The target is the RNase (barnase) inhibitor barstar from Deinococcus humi, possibly one domain of it.

Target sequence: MTARDKHLRFDLDARVMTTEKEFHSEIAGKMSFPSSYGGGMNALFDVLTDLAWFDFDSLEVNIQNSIFLLVDEPPELRRTLQEVLNDVSQYWSQPLELGEAWDHPAIEFKVTYAAYQLDLL

Starting nanobody, numbered sequentially along the chain: DVQLQESGGGSVQAGGSLTLSCTASGLTSSRLIFGWYRQAPGKERELIATITSTGTRIYKDSVQGRFIITRDNTGDNTKSTVTLQMNRLKPEDTAVYYCNTFDIDTSQETWGQGTRVTVSS

Predicted starting complex, target first:
Amino acid sequence: MTARDKHLRFDLDARVMTTEKEFHSEIAGKMSFPSSYGGGMNALFDVLTDLAWFDFDSLEVNIQNSIFLLVDEPPELRRTLQEVLNDVSQYWSQPLELGEAWDHPAIEFKVTYAAYQLDLL
Amino acid sequence: DVQLQESGGGSVQAGGSLTLSCTASGLTSSRLIFGWYRQAPGKERELIATITSTGTRIYKDSVQGRFIITRDNTGDNTKSTVTLQMNRLKPEDTAVYYCNTFDIDTSQETWGQGTRVTVSS
Repeated sequence: MTARDKHLRFDLDARVMTTEKEFHSEIAGKMSFPSSYGGGMNALFDVLTDLAWFDFDSLEVNIQNSIFLLVDEPPELRRTLQEVLNDVSQYWSQPLELGEAWDHPAIEFKVTYAAYQLDLL
Repeated sequence: DVQLQESGGGSVQAGGSLTLSCTASGLTSSRLIFGWYRQAPGKERELIATITSTGTRIYKDSVQGRFIITRDNTGDNTKSTVTLQMNRLKPEDTAVYYCNTFDIDTSQETWGQGTRVTVSS
């Protein structure tokens, strides 16, 4: 009996996510959200706790250059985003064992923030 | 093609001031992030000041209050000048300083050649 073998990683560059609209557009493109995704924090939570189009045993979202994240928005919006992402991680950390088709084991959903990234020339 | 030319580096006594200039040409986008990075001998290149496409300024703590980044458009949206006013310089500010642009729409990053700043005690 072999444990899971699929680890997904998505790198998001906060330099293209300085506003909320840009964040939703970027993450939707990178993580292949359904075309019906209109943005917004509730929709973000719903789609990130679904992810039925992926097959994974663990997942990481790495936010690069994070000092730029929503920097053109009121500061409380960045806190709200971080709280939503933490809530997503918490959702996946709890197994869902209801006997339903959408059940899942506990899954590591990790969000990491790299303050900025130095690229070599 | 975006091209960046830094100038204004040199030697100065501790407590002195210098103004670095970065002339950007070949700009095709209004959605650029400009940054000043520096690299001291034996250290990694670090972001010290940036100005977003909407004019938000971010500074590394070690230069906050001493360095001022400004962006000046000359009415020609294919060119821009970004300056870094460096006041109350310390020997620890000795480094090669690099201008950087990041195009939010294309994710294309461009670096200048660097200009050396030496602060003697």

Every structure and binding effect described here is predicted by computation, not measured.

Does the F102Y variant, mutated in the binder's CDR3, gain or lose affinity for the target? It is predicted to lose affinity. F102 lies against the target's R15 and V16, whereas the tyrosine variant cannot be placed reliably on the target. The site may have little tolerance for an added hydroxyl, so F102 stays.

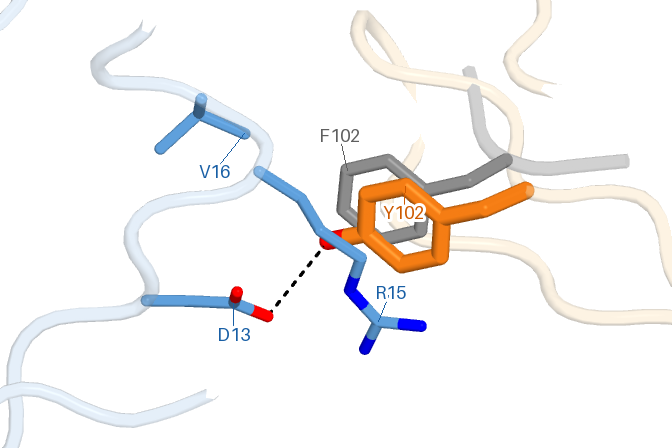
F102Y beside D13, R15 and V16, with the old side chain gray, the new one orange and target residues blue. Only one of the repeated predictions is pictured each time, with dashes for its possible hydrogen bonds; the text counts only contacts that most of the models share.

Say we engineer T50Y into CDR2: gain, loss, or no real change in binding? A predicted loss. The small T50 rests against the target's F68, and with tyrosine no dependable complex emerges. The ring is perhaps too bulky here, and we keep threonine.

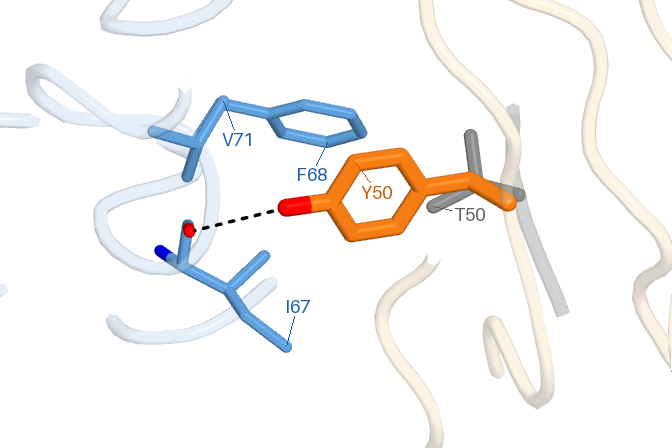
T50Y with the target's I67, F68 and V71.

How would you characterise the impact of S107R, in CDR3, on the bound state? The modelled bound state is stabilised. Serine only grazes the target's V16, but arginine lies against it and forms a salt bridge with E26. The binder's framework residue L47 also gains a backbone hydrogen bond to the target's Y116. These additions seem to outweigh the nearby positive charge of the target's K30, and S107R enters the working design.

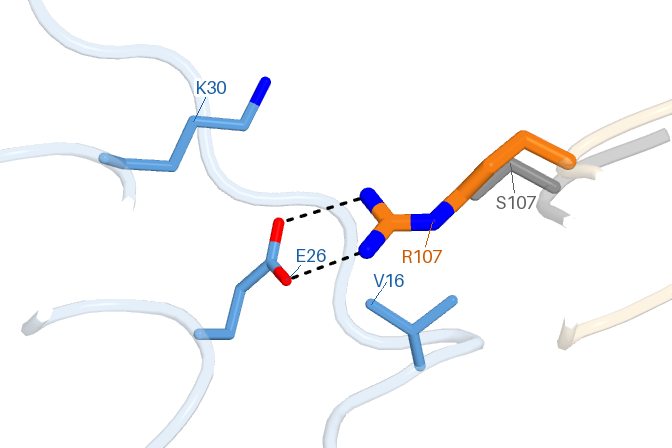
S107R with the target's V16, E26 and K30.

Does the F102K variant gain or lose affinity? It is predicted to lose a great deal. Phenylalanine's contact with the target's R15 and V16 gives way to a complex too uncertain to interpret. Lysine lacks the flat hydrophobic ring and could be repelled by R15, so the mutation is dropped.

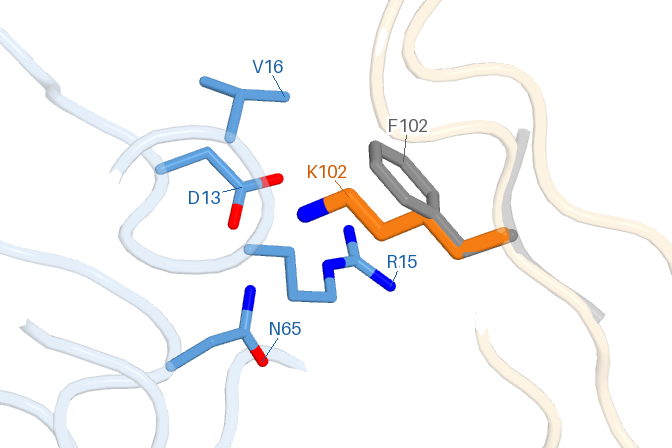
F102K laid onto the earlier design's pose, with the target's D13, R15, V16 and N65.

Suppose we put R107H into the binder: gain, loss, or no real change? A computed loss. Histidine still meets the target's V16 and avoids the charge conflict with K30, but the salt bridge to E26 is gone. Shorter and mostly neutral, it suggests that touching V16 is only part of what arginine offers. R107 remains.

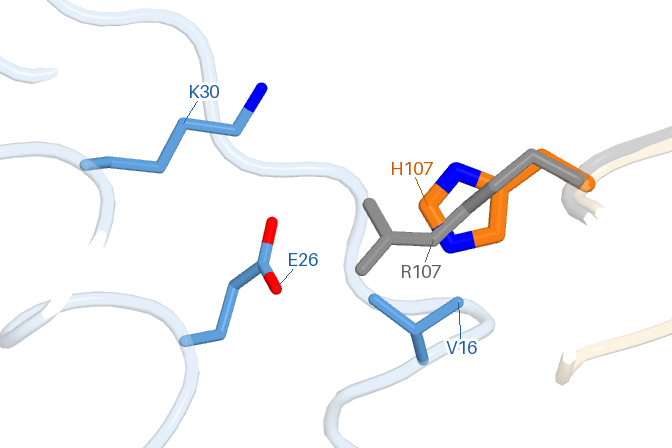
R107H with the target's V16, E26 and K30.

What does E109W, in CDR3, do to the bound state? It is predicted to destabilise it severely. Glutamate forms a salt bridge with the target's R15, while tryptophan rests against R15 and D119 with no charge to offer. The extra surface apparently cannot replace the ion pair, and E109 stays.

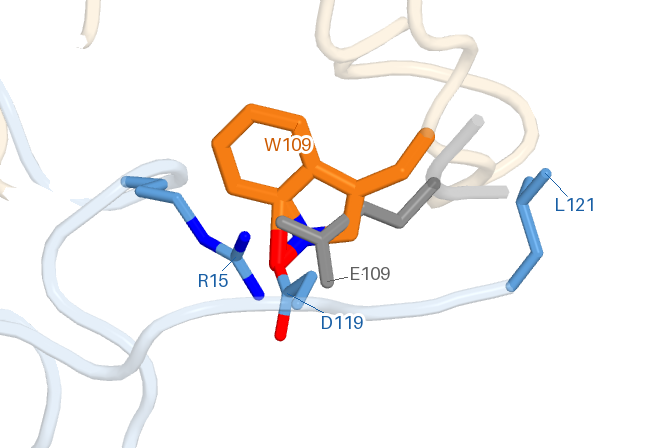
E109W with the target's R15, D119 and L121.

Does the E109D variant gain or lose affinity? Neither: predicted affinity is about the same. The shorter aspartate preserves the salt bridge to the target's R15, although the binder's L47 loses its backbone hydrogen bond to Y116. Charge seems to matter more than length here. The working design keeps glutamate.

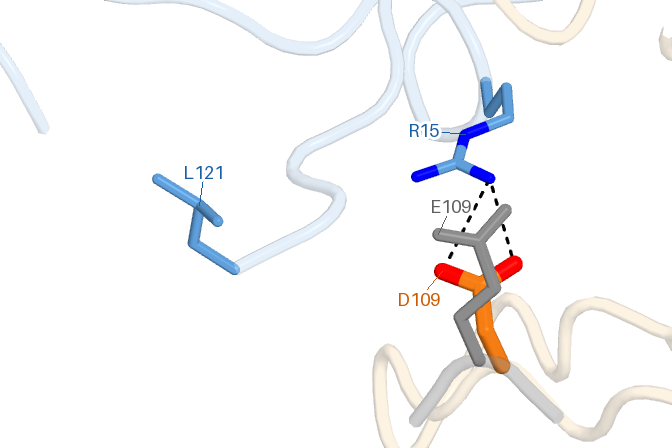
E109D with the target's R15 and L121.

Say we introduce I104Q into CDR3: gain, loss, or no real change? A predicted gain. Isoleucine makes a hydrophobic contact with the target's V16, and glutamine trades it for a hydrogen bond to the backbone of R15. With the binder's F102 and R107 already covering V16, a polar partner for that backbone may be more useful. I104Q is carried forward.

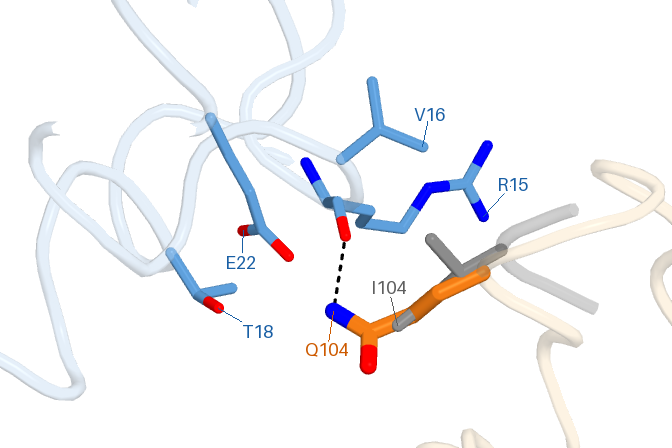
I104Q with the target's R15, V16, T18 and E22.

How does D103N, next door in CDR3, affect the bound state? The modelled bound state is essentially unaltered. Neither aspartate nor asparagine makes lasting contact with the target, which probably explains why removing the charge matters so little. D103 is retained.

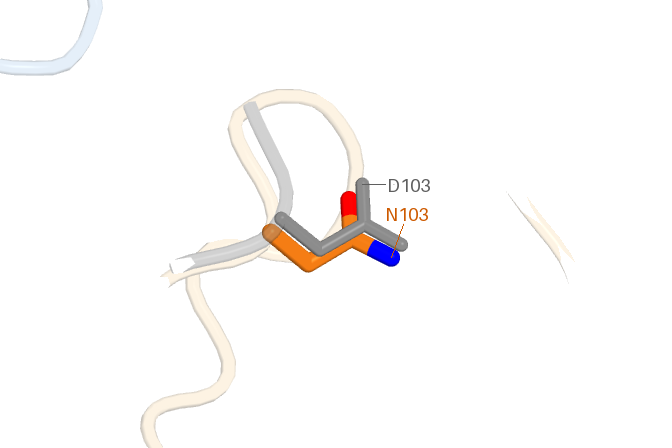
D103N, with no target residue close enough to draw.

With Q104 now in place, does the E109D variant gain or lose affinity? Neither: the prediction again barely moves. Both acids form the salt bridge with the target's R15, supporting the idea that either length will serve. This step leaves E109 in place.

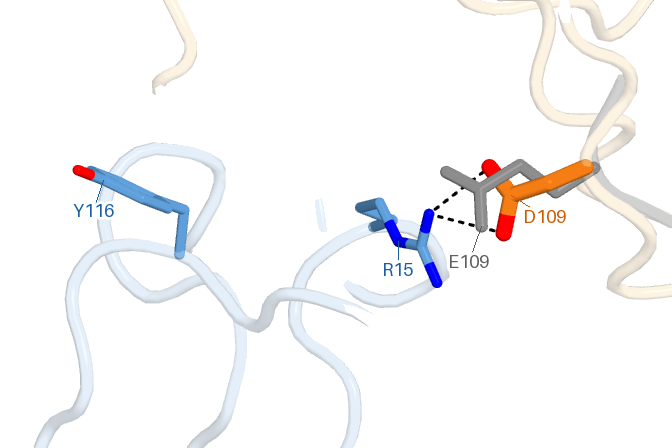
E109D with the target's R15 and Y116.

Say we engineer T52I into CDR2: gain, loss, or no real change? No real change is predicted. Threonine hydrogen-bonds to the target's D72, while isoleucine, lacking a hydroxyl, leans against F68. The binder's T56 also loses its hydrogen bond to D72. The new hydrophobic contact may roughly offset these losses, and T52 stays.

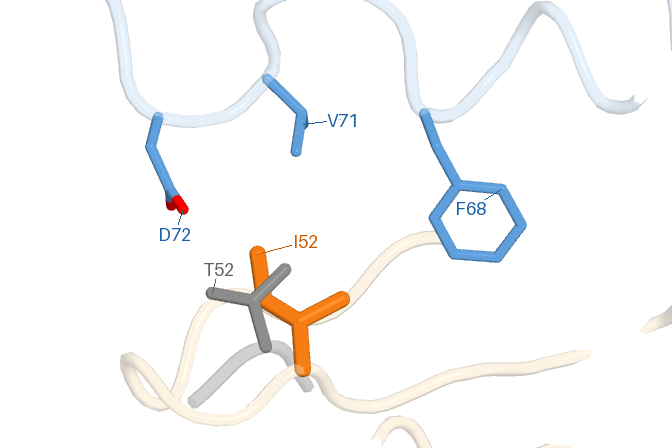
T52I with the target's F68, V71 and D72.

How would you describe the effect of F102S on the bound state? The computed bound state is strongly destabilised. Where phenylalanine covers the target's R15 and V16, serine only brushes R15, and a new hydrogen bond from the binder's Q104 to T18 does not rescue the design. Together with the tyrosine and lysine results, this suggests the site needs a sizeable, wholly nonpolar side chain. We keep F102.

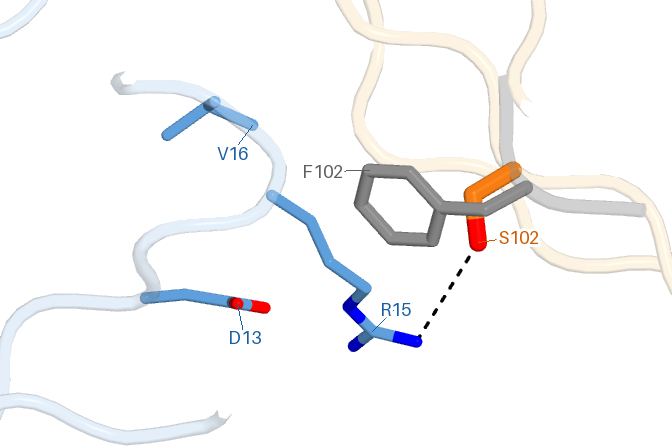
F102S with the target's D13, R15 and V16.

Does the T54R variant, mutated in CDR2, gain or lose affinity? It is predicted to gain affinity. Threonine touches the target's D72 and hydrogen-bonds to it. Arginine gives up that bond but stays against D72 and extends to T19. The wider contact may explain the gain, perhaps helped by a positive charge near an acid, though no salt bridge appears. T54R joins the working design.

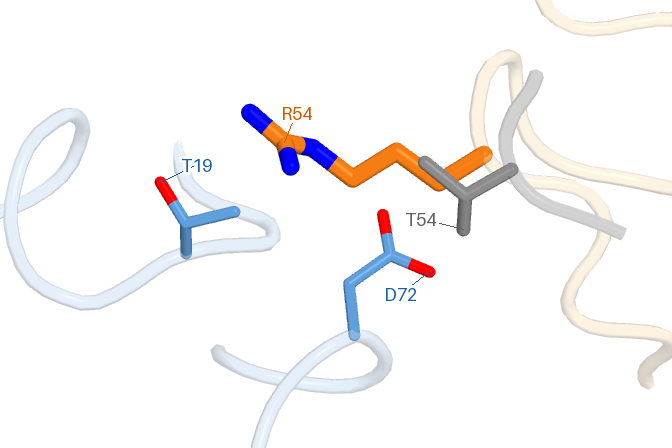
T54R with the target's T19 and D72.

Suppose we make F34Y in CDR1: gain, loss, or no real change? No real change in computed binding. Neither ring engages the target consistently, so the added hydroxyl presumably has nothing to contribute to the interface. F34 remains.

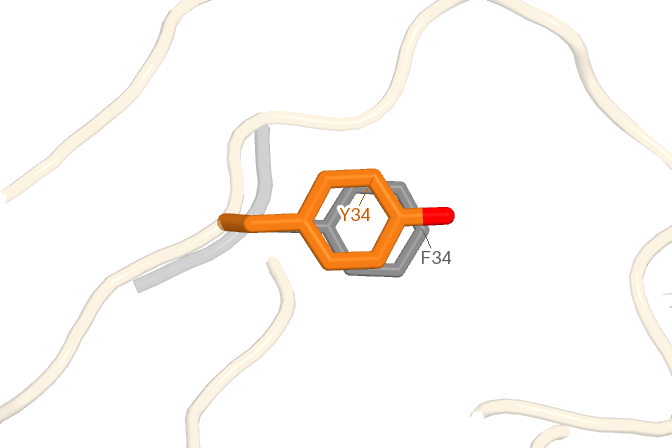
F34Y, with no target residue close enough to draw.

What impact does S30D, also in CDR1, have on the bound state? The bound state is predicted to stay much as it is. Serine has no persistent partner on the target, and the negatively charged aspartate finds none either. The mutation is not kept.

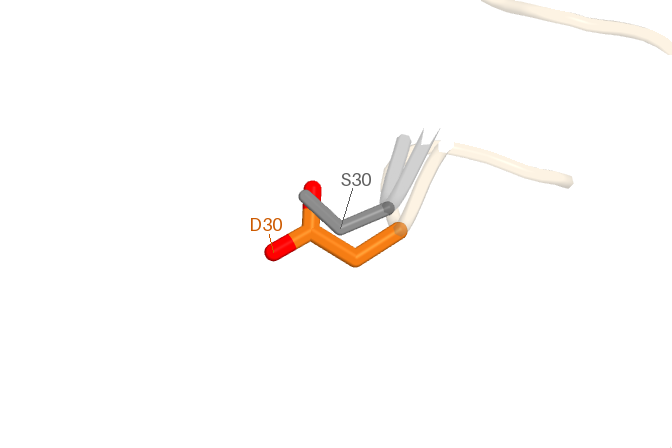
S30D, with no target residue close enough to draw.

Does the T56P variant, mutated in CDR2, gain or lose affinity? It is predicted to lose affinity. Threonine sits against the target's V71 and hydrogen-bonds to D72, whereas proline only skims both. The binder's L47, T52 and R54 also lose contact with Y116, D72 and T19, respectively, while its R45 gains contact with L118 and Q104 a hydrogen bond to T18. Proline cannot donate a hydrogen bond and restricts the backbone, so it may unsettle the whole loop. T56 stays.

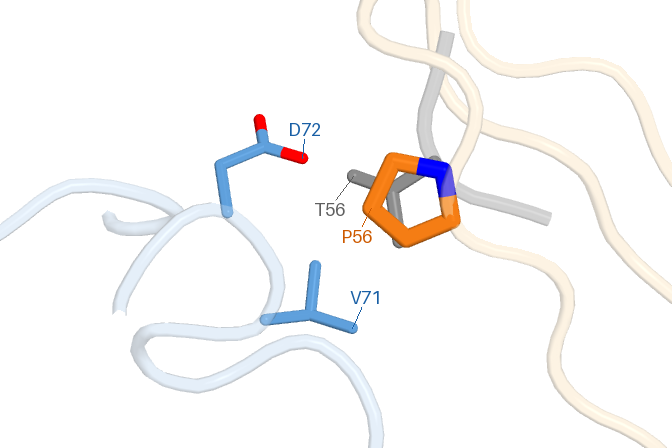
T56P with the target's V71 and D72.

The best design overall carries S107R, I104Q and T54R. It is predicted to bind far better than the starting nanobody, with a confidently modelled interface.

Final sequence: DVQLQESGGGSVQAGGSLTLSCTASGLTSSRLIFGWYRQAPGKERELIATITSRGTRIYKDSVQGRFIITRDNTGDNTKSTVTLQMNRLKPEDTAVYYCNTFDQDTRQETWGQGTRVTVSS

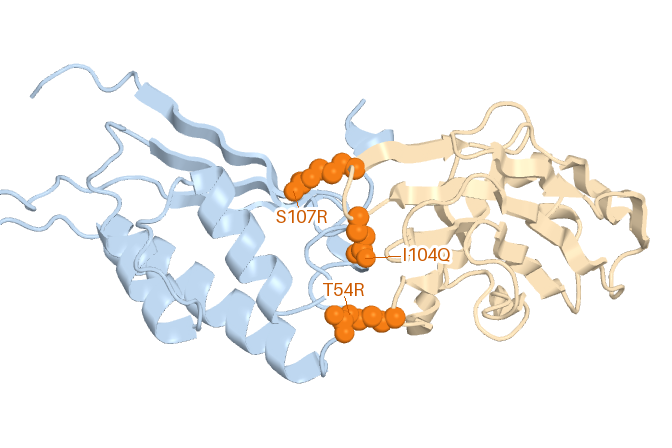
The final complex, with the target pale blue, the binder pale orange and side chains that differ from the start as orange spheres.

So what does this target want from a binder? Around its R15 and V16, the predictions favor phenylalanine at binder position 102, glutamine at 104 to bond with the R15 backbone, and either acid at 109 to pair with the R15 side chain. They favor arginine at 107, long enough to cross V16 and reach E26. The binder's R31, never mutated here, adds a salt bridge to the target's E22.

The target's hydrophobic patch of I67, F68 and V71 is met by the binder's I33, L47, T50 and I58, of which only T50 is tested. Beside it, around the target's D72, the predictions favor threonine at 56 and arginine at 54, which also reaches T19. Position 52 accepts either threonine or isoleucine.

The predictions argue against tyrosine at 50, proline at 56, histidine at 107 and, most strongly, tryptophan at 109 or lysine or serine at 102, where even tyrosine is costly. The mutations tried at 30, 34 and 103, which make no lasting contact with the target, leave predicted binding about the same.